The surface this binder covers is mostly loops. On the target, a RidA family protein from Companilactobacillus, it runs from a short strand near the N-terminus through the loop that follows, taking in the end of a helix on one side and a lysine-bearing loop on the other. Charged and polar groups lie alongside a few exposed hydrophobic side chains.

The target sequence: MQRIISNQAPDAIGPYIHATQFNNLIFTSGQIGLDPKTNKVVEGISNQSKQVMDNLASILETADSDLDHVLKATVYLSNMNNFQTFNKIYQNYFNDSYPARTAIEISKLPMDALIEIEMVAEIK

The starting binder, an antibody Fv: VH: QVQLVQSGAEVKKPGSSVKVSCKASGYTKDGFRIEWVRQAPGQGLEWMGIIYADFEFTDYNQRFKGRVTITADESTSTAYMELSSLRSEDTAVYYCARKIYINDIEATLWGQGTLVTVSS VL: DIVMTQTPLSLSVTPGQPASISCRSSQSLSQSEGSTFLHWYLQKPGQSPQLLIYEGSNRASGVPDRFSGSGSGTDFTLKISRVEAEDVGVYYCMQSLERPATFGQGTKLEIK

Modelled complex:
Amino acid sequence: MQRIISNQAPDAIGPYIHATQFNNLIFTSGQIGLDPKTNKVVEGISNQSKQVMDNLASILETADSDLDHVLKATVYLSNMNNFQTFNKIYQNYFNDSYPARTAIEISKLPMDALIEIEMVAEIK
Amino acid sequence: QVQLVQSGAEVKKPGSSVKVSCKASGYTKDGFRIEWVRQAPGQGLEWMGIIYADFEFTDYNQRFKGRVTITADESTSTAYMELSSLRSEDTAVYYCARKIYINDIEATLWGQGTLVTVSS
Amino acid sequence: DIVMTQTPLSLSVTPGQPASISCRSSQSLSQSEGSTFLHWYLQKPGQSPQLLIYEGSNRASGVPDRFSGSGSGTDFTLKISRVEAEDVGVYYCMQSLERPATFGQGTKLEIK
């Protein structure tokens, strides 16, 4: 099992790591819309969706992967009314095909974030 | 301008505790994240631990296991490092440090250092 | 803990001449592409440390371009193209890949 740490994603603030790799599979930690320089959650669902996807992309790149090699994305929203706004931003991060996806509403996320996403991917 | 100002020098007896403060002035909107590093006389630098105050999360060098406690008071922009069960080898200058970005270029702010002398 | 080993531990340099300091880590500080968890600090006499180079090769804010960092994996180098009197002090490499962060022993630079 390899440990993956990206210097372009927010610090792992807690007892976790950005991702682990087993064979050709990469399992990311859940990412919220945290700015990697300020460690603050960015304002609004649009900006948070972009920041989450950018954070995940950075982690995957460090592991010799990218968003086009994601097998499964799991999306946690604090309010399902945000789904359409999130979905519009999300779709722009993929070129050829979309990964399998689960999206659910939950009562609360860390730092009162609006969205959190975790991914399973394979190496390029 | 953001600065880190530490409390003054202290002389302590073995077995006692010391609590060093580190006040950040010139508020920023960045998260309150402080690291602690010490330097024994004529020696190199040794990382002690970190606090992410916004997340109520700390992490410590295991070498100090159970002896170091880092806390913060966000209302006063002050971090604290407490070292207990002091030994003569704990005599050192203790620094707080904070990573910042100036025009997207990394820099590190350091406190002026606090000399703690442990003498029997 | 990751052990950081610096060489040399002491340098005496004529002003205007280059200097080079090596740092070796007990395990790789580079991830696959781009991520490097190695940094360089300078502690001038009587002062707190200051960041010189972050993430292997990036100059910190306000650092002159005569300072450069290079290397990957376990082997890293700090170079000063032309040493000036103000460069006197102790240079430390530091790794941030795993906690505790660890420093090299330091390299003392003096002017001849």
């Amino acid at each position: 099992m390899q440990r993956i740490i990206s210097n372009q994603a927010p610090d792992a603030i807690g007892p976790y790591i950005h991702a682990t790799q087993f064979n050709n599979l990469i399992f990311t930690s859940g990412q919220i819309g945290l700015d990697p320089k300020t460690n603050k959650v960015v304002e609004g669902i649009s900006n948070q969706s972009k920041q989450v996807m950018d954070n995940l992309a950075s982690i995957l790149e460090t592991a010799d992967s990218d968003l086009d090699h994601v097998l499964k994305a799991t999306v946690y929203l604090s309010n399902m009314n945000n789904f359409q706004t999130f979905n519009k931003i999300y779709q722009n991060y993929f070129n050829d095909s979309y990964p399998a996806r689960t999206a659910i509403e939950i009562s609360k996320l860390p730092m009162d974030a609006l969205i959190e996403i975790e991914m399973v991917a394979e190496i390029k | 301008q953001v600065q880190l100002v530490q409390s003054g020098a202290e002389v302590k007896k073995p077995g006692s505790s010391v609590k060093v403060s580190c006040k950040a002035s010139g508020y920023t909107k960045d998260g309150f994240r402080i690291e602690w590093v010490r330097q024994a006389p004529g020696q190199g630098l040794e990382w002690m631990g970190i606090i992410y105050a916004d997340f109520e999360f700390t992490d410590y060098n295991q070498r100090f296991k159970g002896r170091v406690t880092i806390t913060a008071d966000e209302s006063t922009s002050t971090a604290y490092m407490e070292l207990s069960s002091l030994r003569s080898e704990d005599t050192a200058v203790y620094y707080c440090a904070r990573k910042i970005y100036i025009n997207d270029i990394e820099a590190t702010l350091w406190g002026q250092g606090t000399l703690v002398t442990v003498s029997s | 803990d990751i052990v950081m080993t610096q060489t040399p531990l002491s340098l005496s340099v004529t002003p205007g001449q280059p200097a080079s300091i090596s740092c070796r880590s007990s395990q790789s500080l580079s991830q696959s592409e781009g991520s490097t968890f190695l940094h360089w600090y300078l502690q001038k006499p009587g002062q707190s440390p200051q960041l010189l180079i972050y993430e292997g090769s990036n100059r910190a804010s306000g650092v002159p371009d005569r300072f450069s960092g290079s290397g990957s994996g376990t082997d890293f180098t700090l170079k000063i193209s032309r040493v000036e009197a103000e460069d006197v002090g102790v240079y430390y490499c530091m790794q941030s890949l795993e906690r505790p962060a660890t420093f090299g022993q330091g390299t003392k630079l003096e002017i001849k």

HC and LC mark the binder's heavy and light chains, each numbered sequentially rather than by an antibody scheme. Every structure and outcome here is a computed prediction, plausible but never measured.

The first candidate is LC G34R, in CDR-L1, where the glycine only grazes target Asn7. In a word, the prediction is better. The arginine lies against target Glu61 and forms a salt bridge, so the gain probably comes from reaching an acid that glycine cannot. This becomes the current lead.

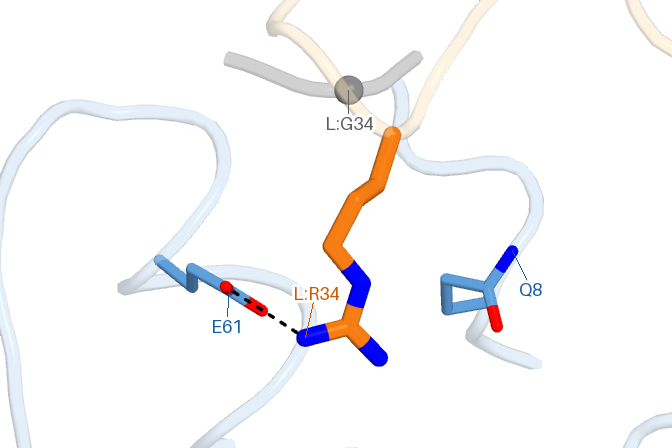
LC G34R beside target Gln8 and Glu61, with the old side chain gray, the new one orange and target residues blue. The close-ups each come from a single predicted structure, whose polar contacts are dashed; some don't hold up in repeat predictions, and the text doesn't count them.

Next come HC Y52R, LC Q31A and LC R34S together. HC Tyr52 hydrogen-bonds to target Asp11 and rests against it and Ile13, LC Gln31 bonds to the backbone of target Ile5, and LC Arg34 pairs with target Glu61. The probable effect is a large impairment, and the lead stays. The model cannot place this binder reliably. Three contacting side chains change at once, so none can be blamed alone.

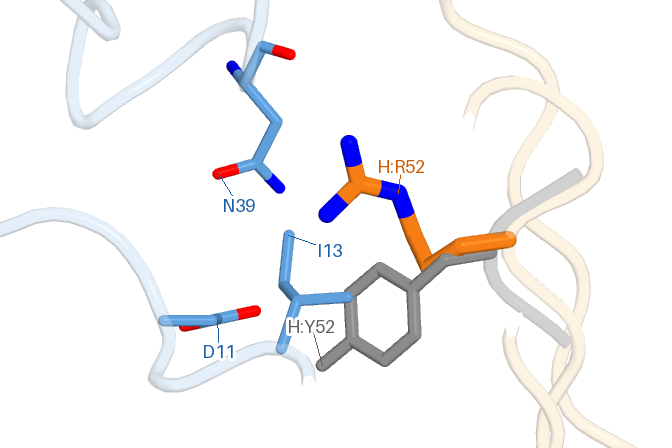
HC Y52R, overlaid on the earlier pose, with target Asp11, Ile13 and Asn39.

HC F55I changes a CDR-H2 ring that nestles among target Ile13, Leu34 and Met111. In this variant, predicted binding is far weaker than in the current lead, and no dependable pose emerges. Isoleucine is also hydrophobic, which suggests that this patch needs the reach and flat face of the ring.

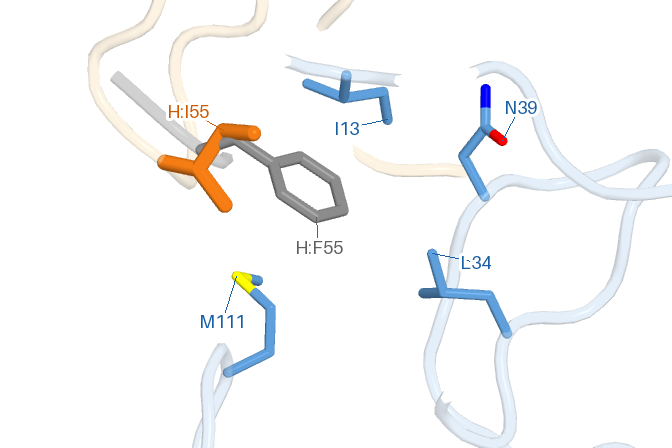
HC F55I, overlaid on the earlier pose, with target Ile13, Leu34, Asn39 and Met111.

Another candidate combines HC D104P, LC R34K and LC S35P. HC Asp104 forms a salt bridge with target Lys37, LC Arg34 forms one with target Glu61, and LC Ser35 hydrogen-bonds to target Asn7 and Thr62. The computed result is a large loss in affinity, with the binder's placement uncertain. Prolines remove polar groups and may bend both loops, while lysine reaches less far than arginine, but these effects cannot be separated.

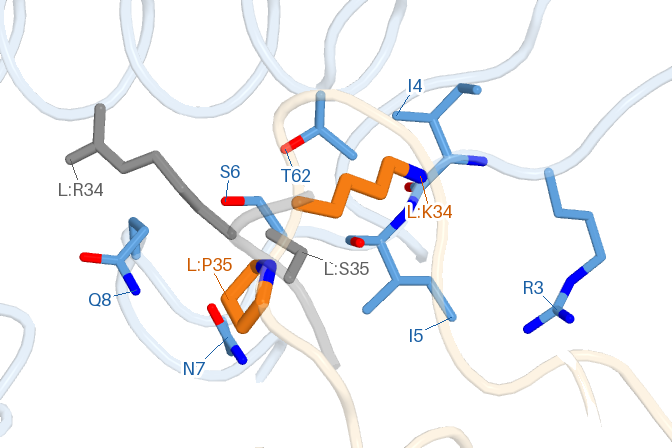
LC R34K and S35P, overlaid on the earlier pose, with target Arg3 through Gln8 and Thr62.

LC F37L alters the ring lying across target Ile5, Ser6 and Asn7. This binder is predicted to hold the target far more loosely, and the model settles on no trustworthy arrangement. Leucine probably cannot cover that stretch of chain as a broad aromatic face does.

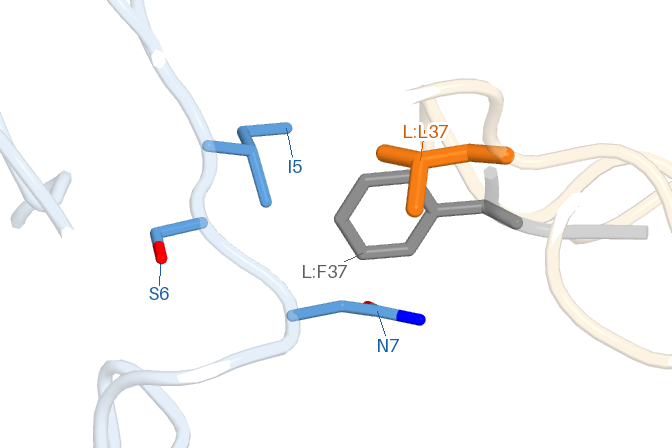
LC F37L with target Ile5, Ser6 and Asn7.

LC S35N replaces the serine that hydrogen-bonds to target Thr62 and to both the backbone and side chain of Asn7. Introducing it is expected to leave binding about where it is, so the lead is unchanged. Asparagine keeps the bonds to Thr62 and the Asn7 backbone and leans on both residues, but drops the bond to the Asn7 side chain. It looks like an even trade.

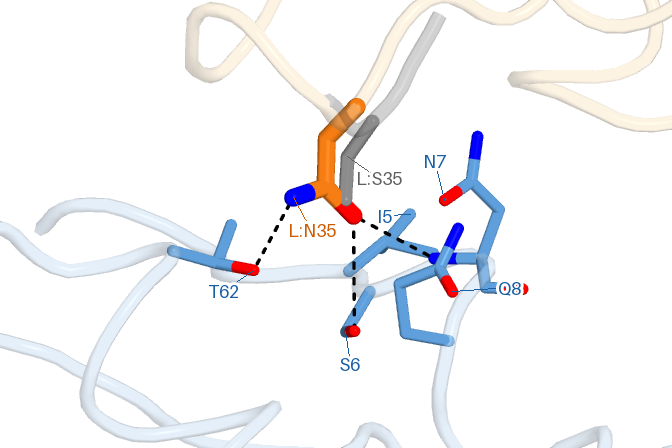
LC S35N with target Ile5 through Gln8 and Thr62.

LC S35D puts an acid in place of that same serine, between target Asn7 and Thr62. The one-word forecast is better, and this is the new lead. Aspartate makes the contacts asparagine does and adds a hydrogen bond to target Ser6. Next door, LC Arg34 now touches target Gln8 and bonds to the backbone of Ser58. Since the similarly sized asparagine brings no gain, the carboxylate is the likely cause, perhaps by accepting bonds from hydroxyls and helping to position the arginine.

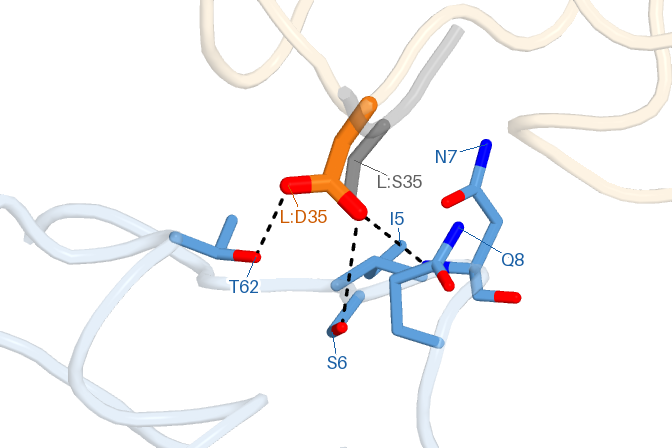
LC S35D with target Ile5 through Gln8 and Thr62.

HC G31S, HC I100V and LC T36I arrive together. HC Gly31 makes a backbone-to-backbone hydrogen bond with target Thr38, HC Ile100 has no lasting target contact, and LC Thr36 bonds through its backbone to target Asn7. The verdict is a probable improvement, and all three mutations join the lead.

HC Ser31 keeps the old bond, adds another to the backbone of target Thr38, and sits against Asn39 and Lys40. Its neighbor HC Asp30 now meets Thr38 too. HC Val100 stays out of contact, and LC Ile36 keeps the backbone bond. The visible changes center on the serine, although no candidate tests it alone.

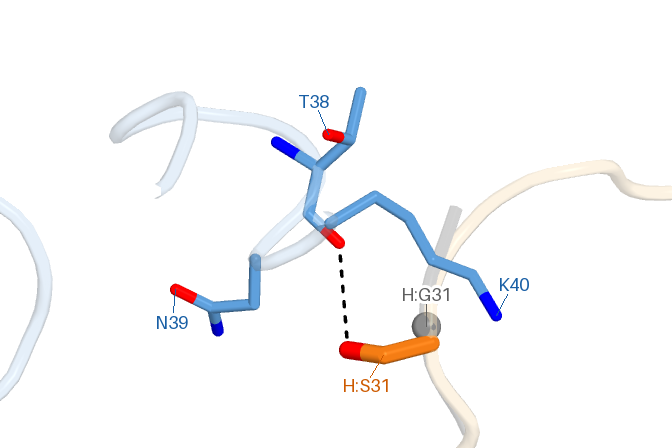
HC G31S with target Thr38, Asn39 and Lys40.

HC D54S swaps out an aspartate that forms a salt bridge with target Lys40. Modelled binding is about as strong as in the current lead, which stays. The serine just brushes target Met111, while the backbone of HC Lys29 picks up a hydrogen bond to Lys40. That bond may compensate, or the salt bridge may be worth little.

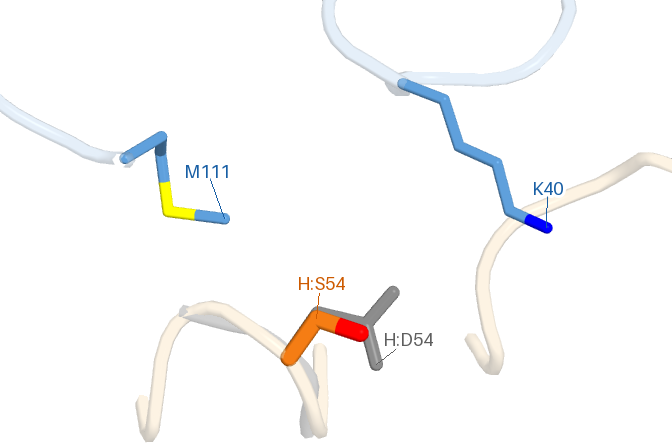
HC D54S with target Lys40 and Met111.

HC I105V trims a CDR-H3 residue that has no consistent contact with the target. Computed affinity shows essentially no change, and the mutation is not kept. Valine does not engage the target either, so the missing methyl group presumably goes unnoticed.

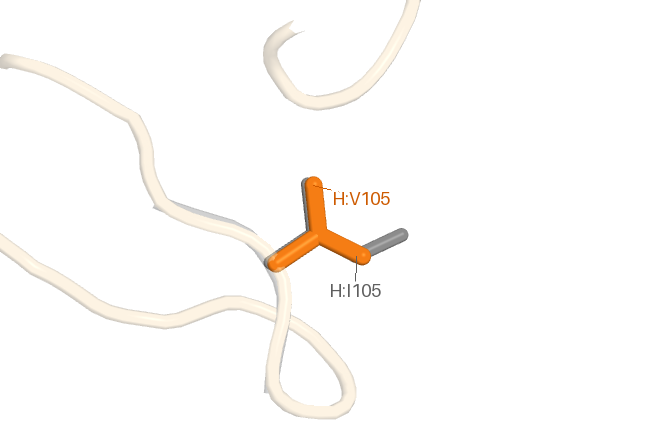
HC I105V, with no target residue near enough to draw.

HC F57Y adds a hydroxyl to the ring resting on target Ile13 and Gly14. This candidate is predicted to bind much like the current lead, which keeps its phenylalanine. Tyrosine covers the same residues and its hydroxyl finds no partner on the target, suggesting that the ring does the work.

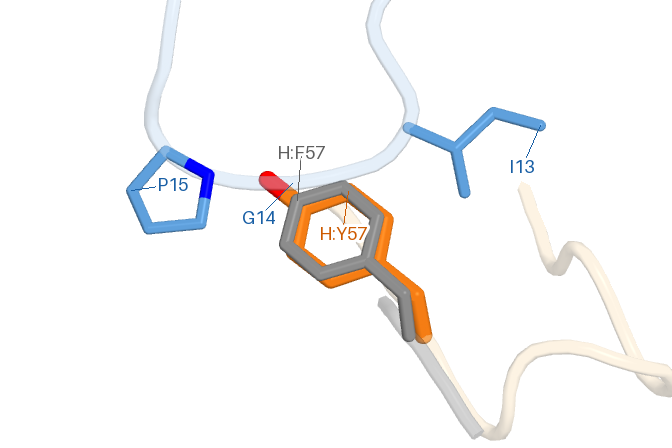
HC F57Y with target Ile13, Gly14 and Pro15.

LC S32Y enlarges a small residue that sits against target Thr62. Introducing it is expected to lower binding, so the serine stays. Tyrosine spreads over target Thr62, Ala63 and Asp64 and hydrogen-bonds to Gln21, while LC Gln31 gains a bond to the backbone of target Arg3. However, LC Arg34 loses touch with target Gln8, and LC Asp35 loses its bond to target Ser6. The bulky ring may shift CDR-L1 into a poorer overall fit despite the new contacts.

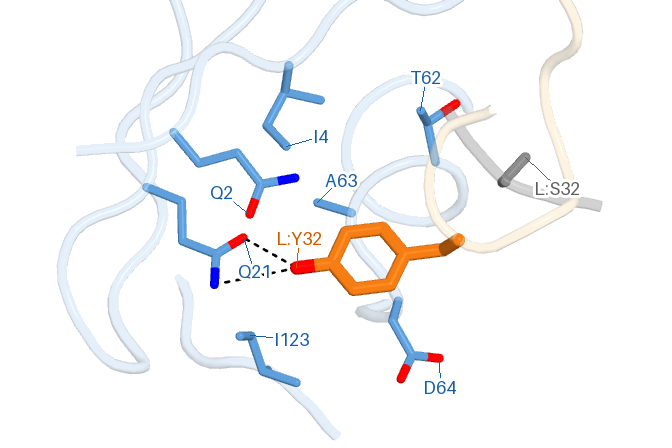
LC S32Y with nearby target residues, including Gln21, Thr62, Ala63 and Asp64.

HC R33P replaces the CDR-H1 arginine that pairs with target Asp11. Summed up in a word, the prediction is worse. The binder adopts a different pose, in which the proline only skims target Gln84. Losing the salt bridge, constraining the backbone, or both could explain the move.

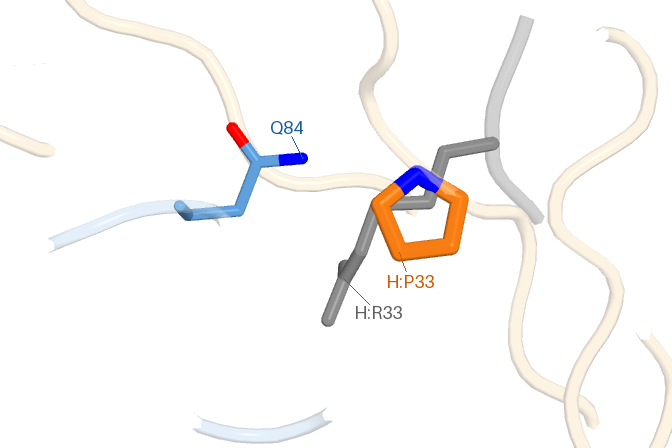
HC R33P near target Gln84, with the old binder overlaid on the new pose.

LC I36Q changes a residue that bonds to target Asn7 through its backbone. It is a probable wash, and the lead keeps isoleucine. Glutamine preserves that bond, which likely explains the tolerance. LC Asp35 loses its bond to target Ser6 here too, so that contact alone does not seem decisive.

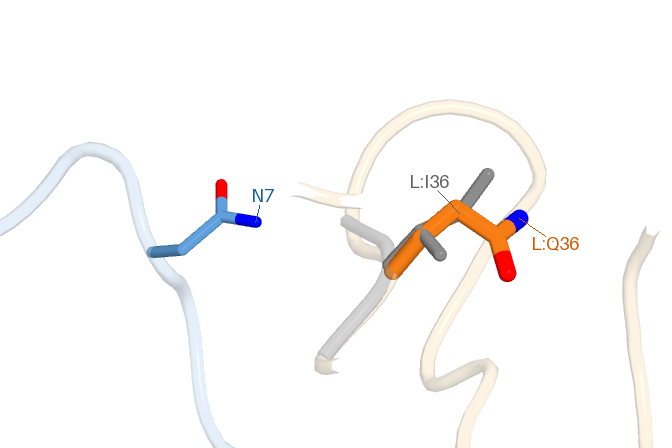
LC I36Q with target Asn7.

HC F57R, LC R34N and LC D35E are tried as a set. HC Phe57 covers target Ile13 and Gly14, LC Arg34 meets target Gln8 and Glu61, and LC Asp35 bonds to target Ser6, Asn7 and Thr62. The model returns a large loss in affinity and no convincing pose. A charge on a hydrophobic patch, a lost salt bridge and an overlong acid are all plausible causes, but none is isolated.

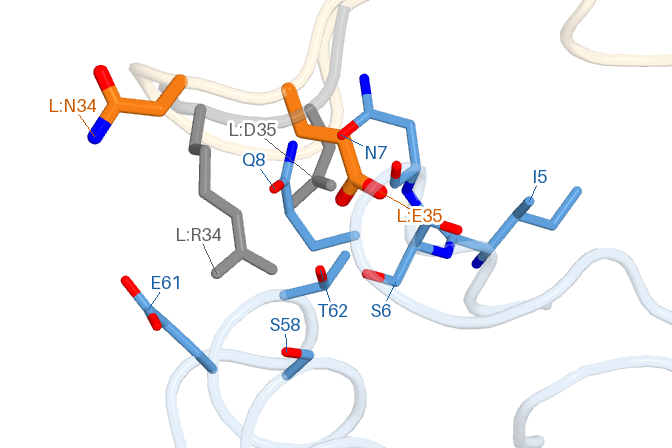
LC D35E and R34N, overlaid on the earlier pose, with target Ile5 through Gln8, Ser58, Glu61 and Thr62.

The best design overall carries HC G31S and I100V with LC G34R, S35D and T36I, and it is predicted to bind far better than the starting antibody.

Its sequence: VH: QVQLVQSGAEVKKPGSSVKVSCKASGYTKDSFRIEWVRQAPGQGLEWMGIIYADFEFTDYNQRFKGRVTITADESTSTAYMELSSLRSEDTAVYYCARKVYINDIEATLWGQGTLVTVSS VL: DIVMTQTPLSLSVTPGQPASISCRSSQSLSQSERDIFLHWYLQKPGQSPQLLIYEGSNRASGVPDRFSGSGSGTDFTLKISRVEAEDVGVYYCMQSLERPATFGQGTKLEIK

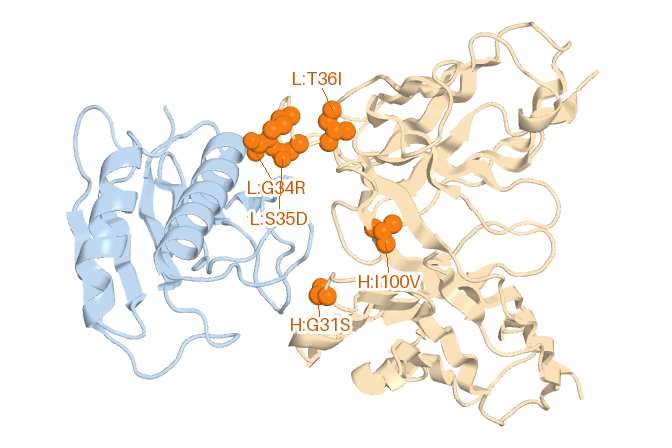
The final complex, with the target pale blue, the binder pale orange and side chains that differ from the start as orange spheres.

Against this target, the predictions favor aromatic rings surrounded by well-matched polar groups. Phenylalanine suits HC 55, against target Ile13, Leu34 and Met111, and LC 37, across target Ile5 to Asn7. Either phenylalanine or tyrosine serves at HC 57. In CDR-L1, they favor arginine at LC 34 to reach target Glu61, aspartate at LC 35 among target Ser6, Asn7 and Thr62, and a small residue at LC 32. HC Arg33 is preferred opposite target Asp11. HC Tyr52 beside that same acid, HC Asp104 at target Lys37 and HC Ser31 at target Thr38 also look useful, though their evidence comes only from combined mutations.

HC 54, HC 105 and LC 36 tolerate the substitutions tried. The changes to avoid, by these predictions, are trading the key rings for aliphatic side chains, putting proline in place of a polar contact, and crowding CDR-L1 with a bulky residue at LC 32, even when it makes new contacts of its own.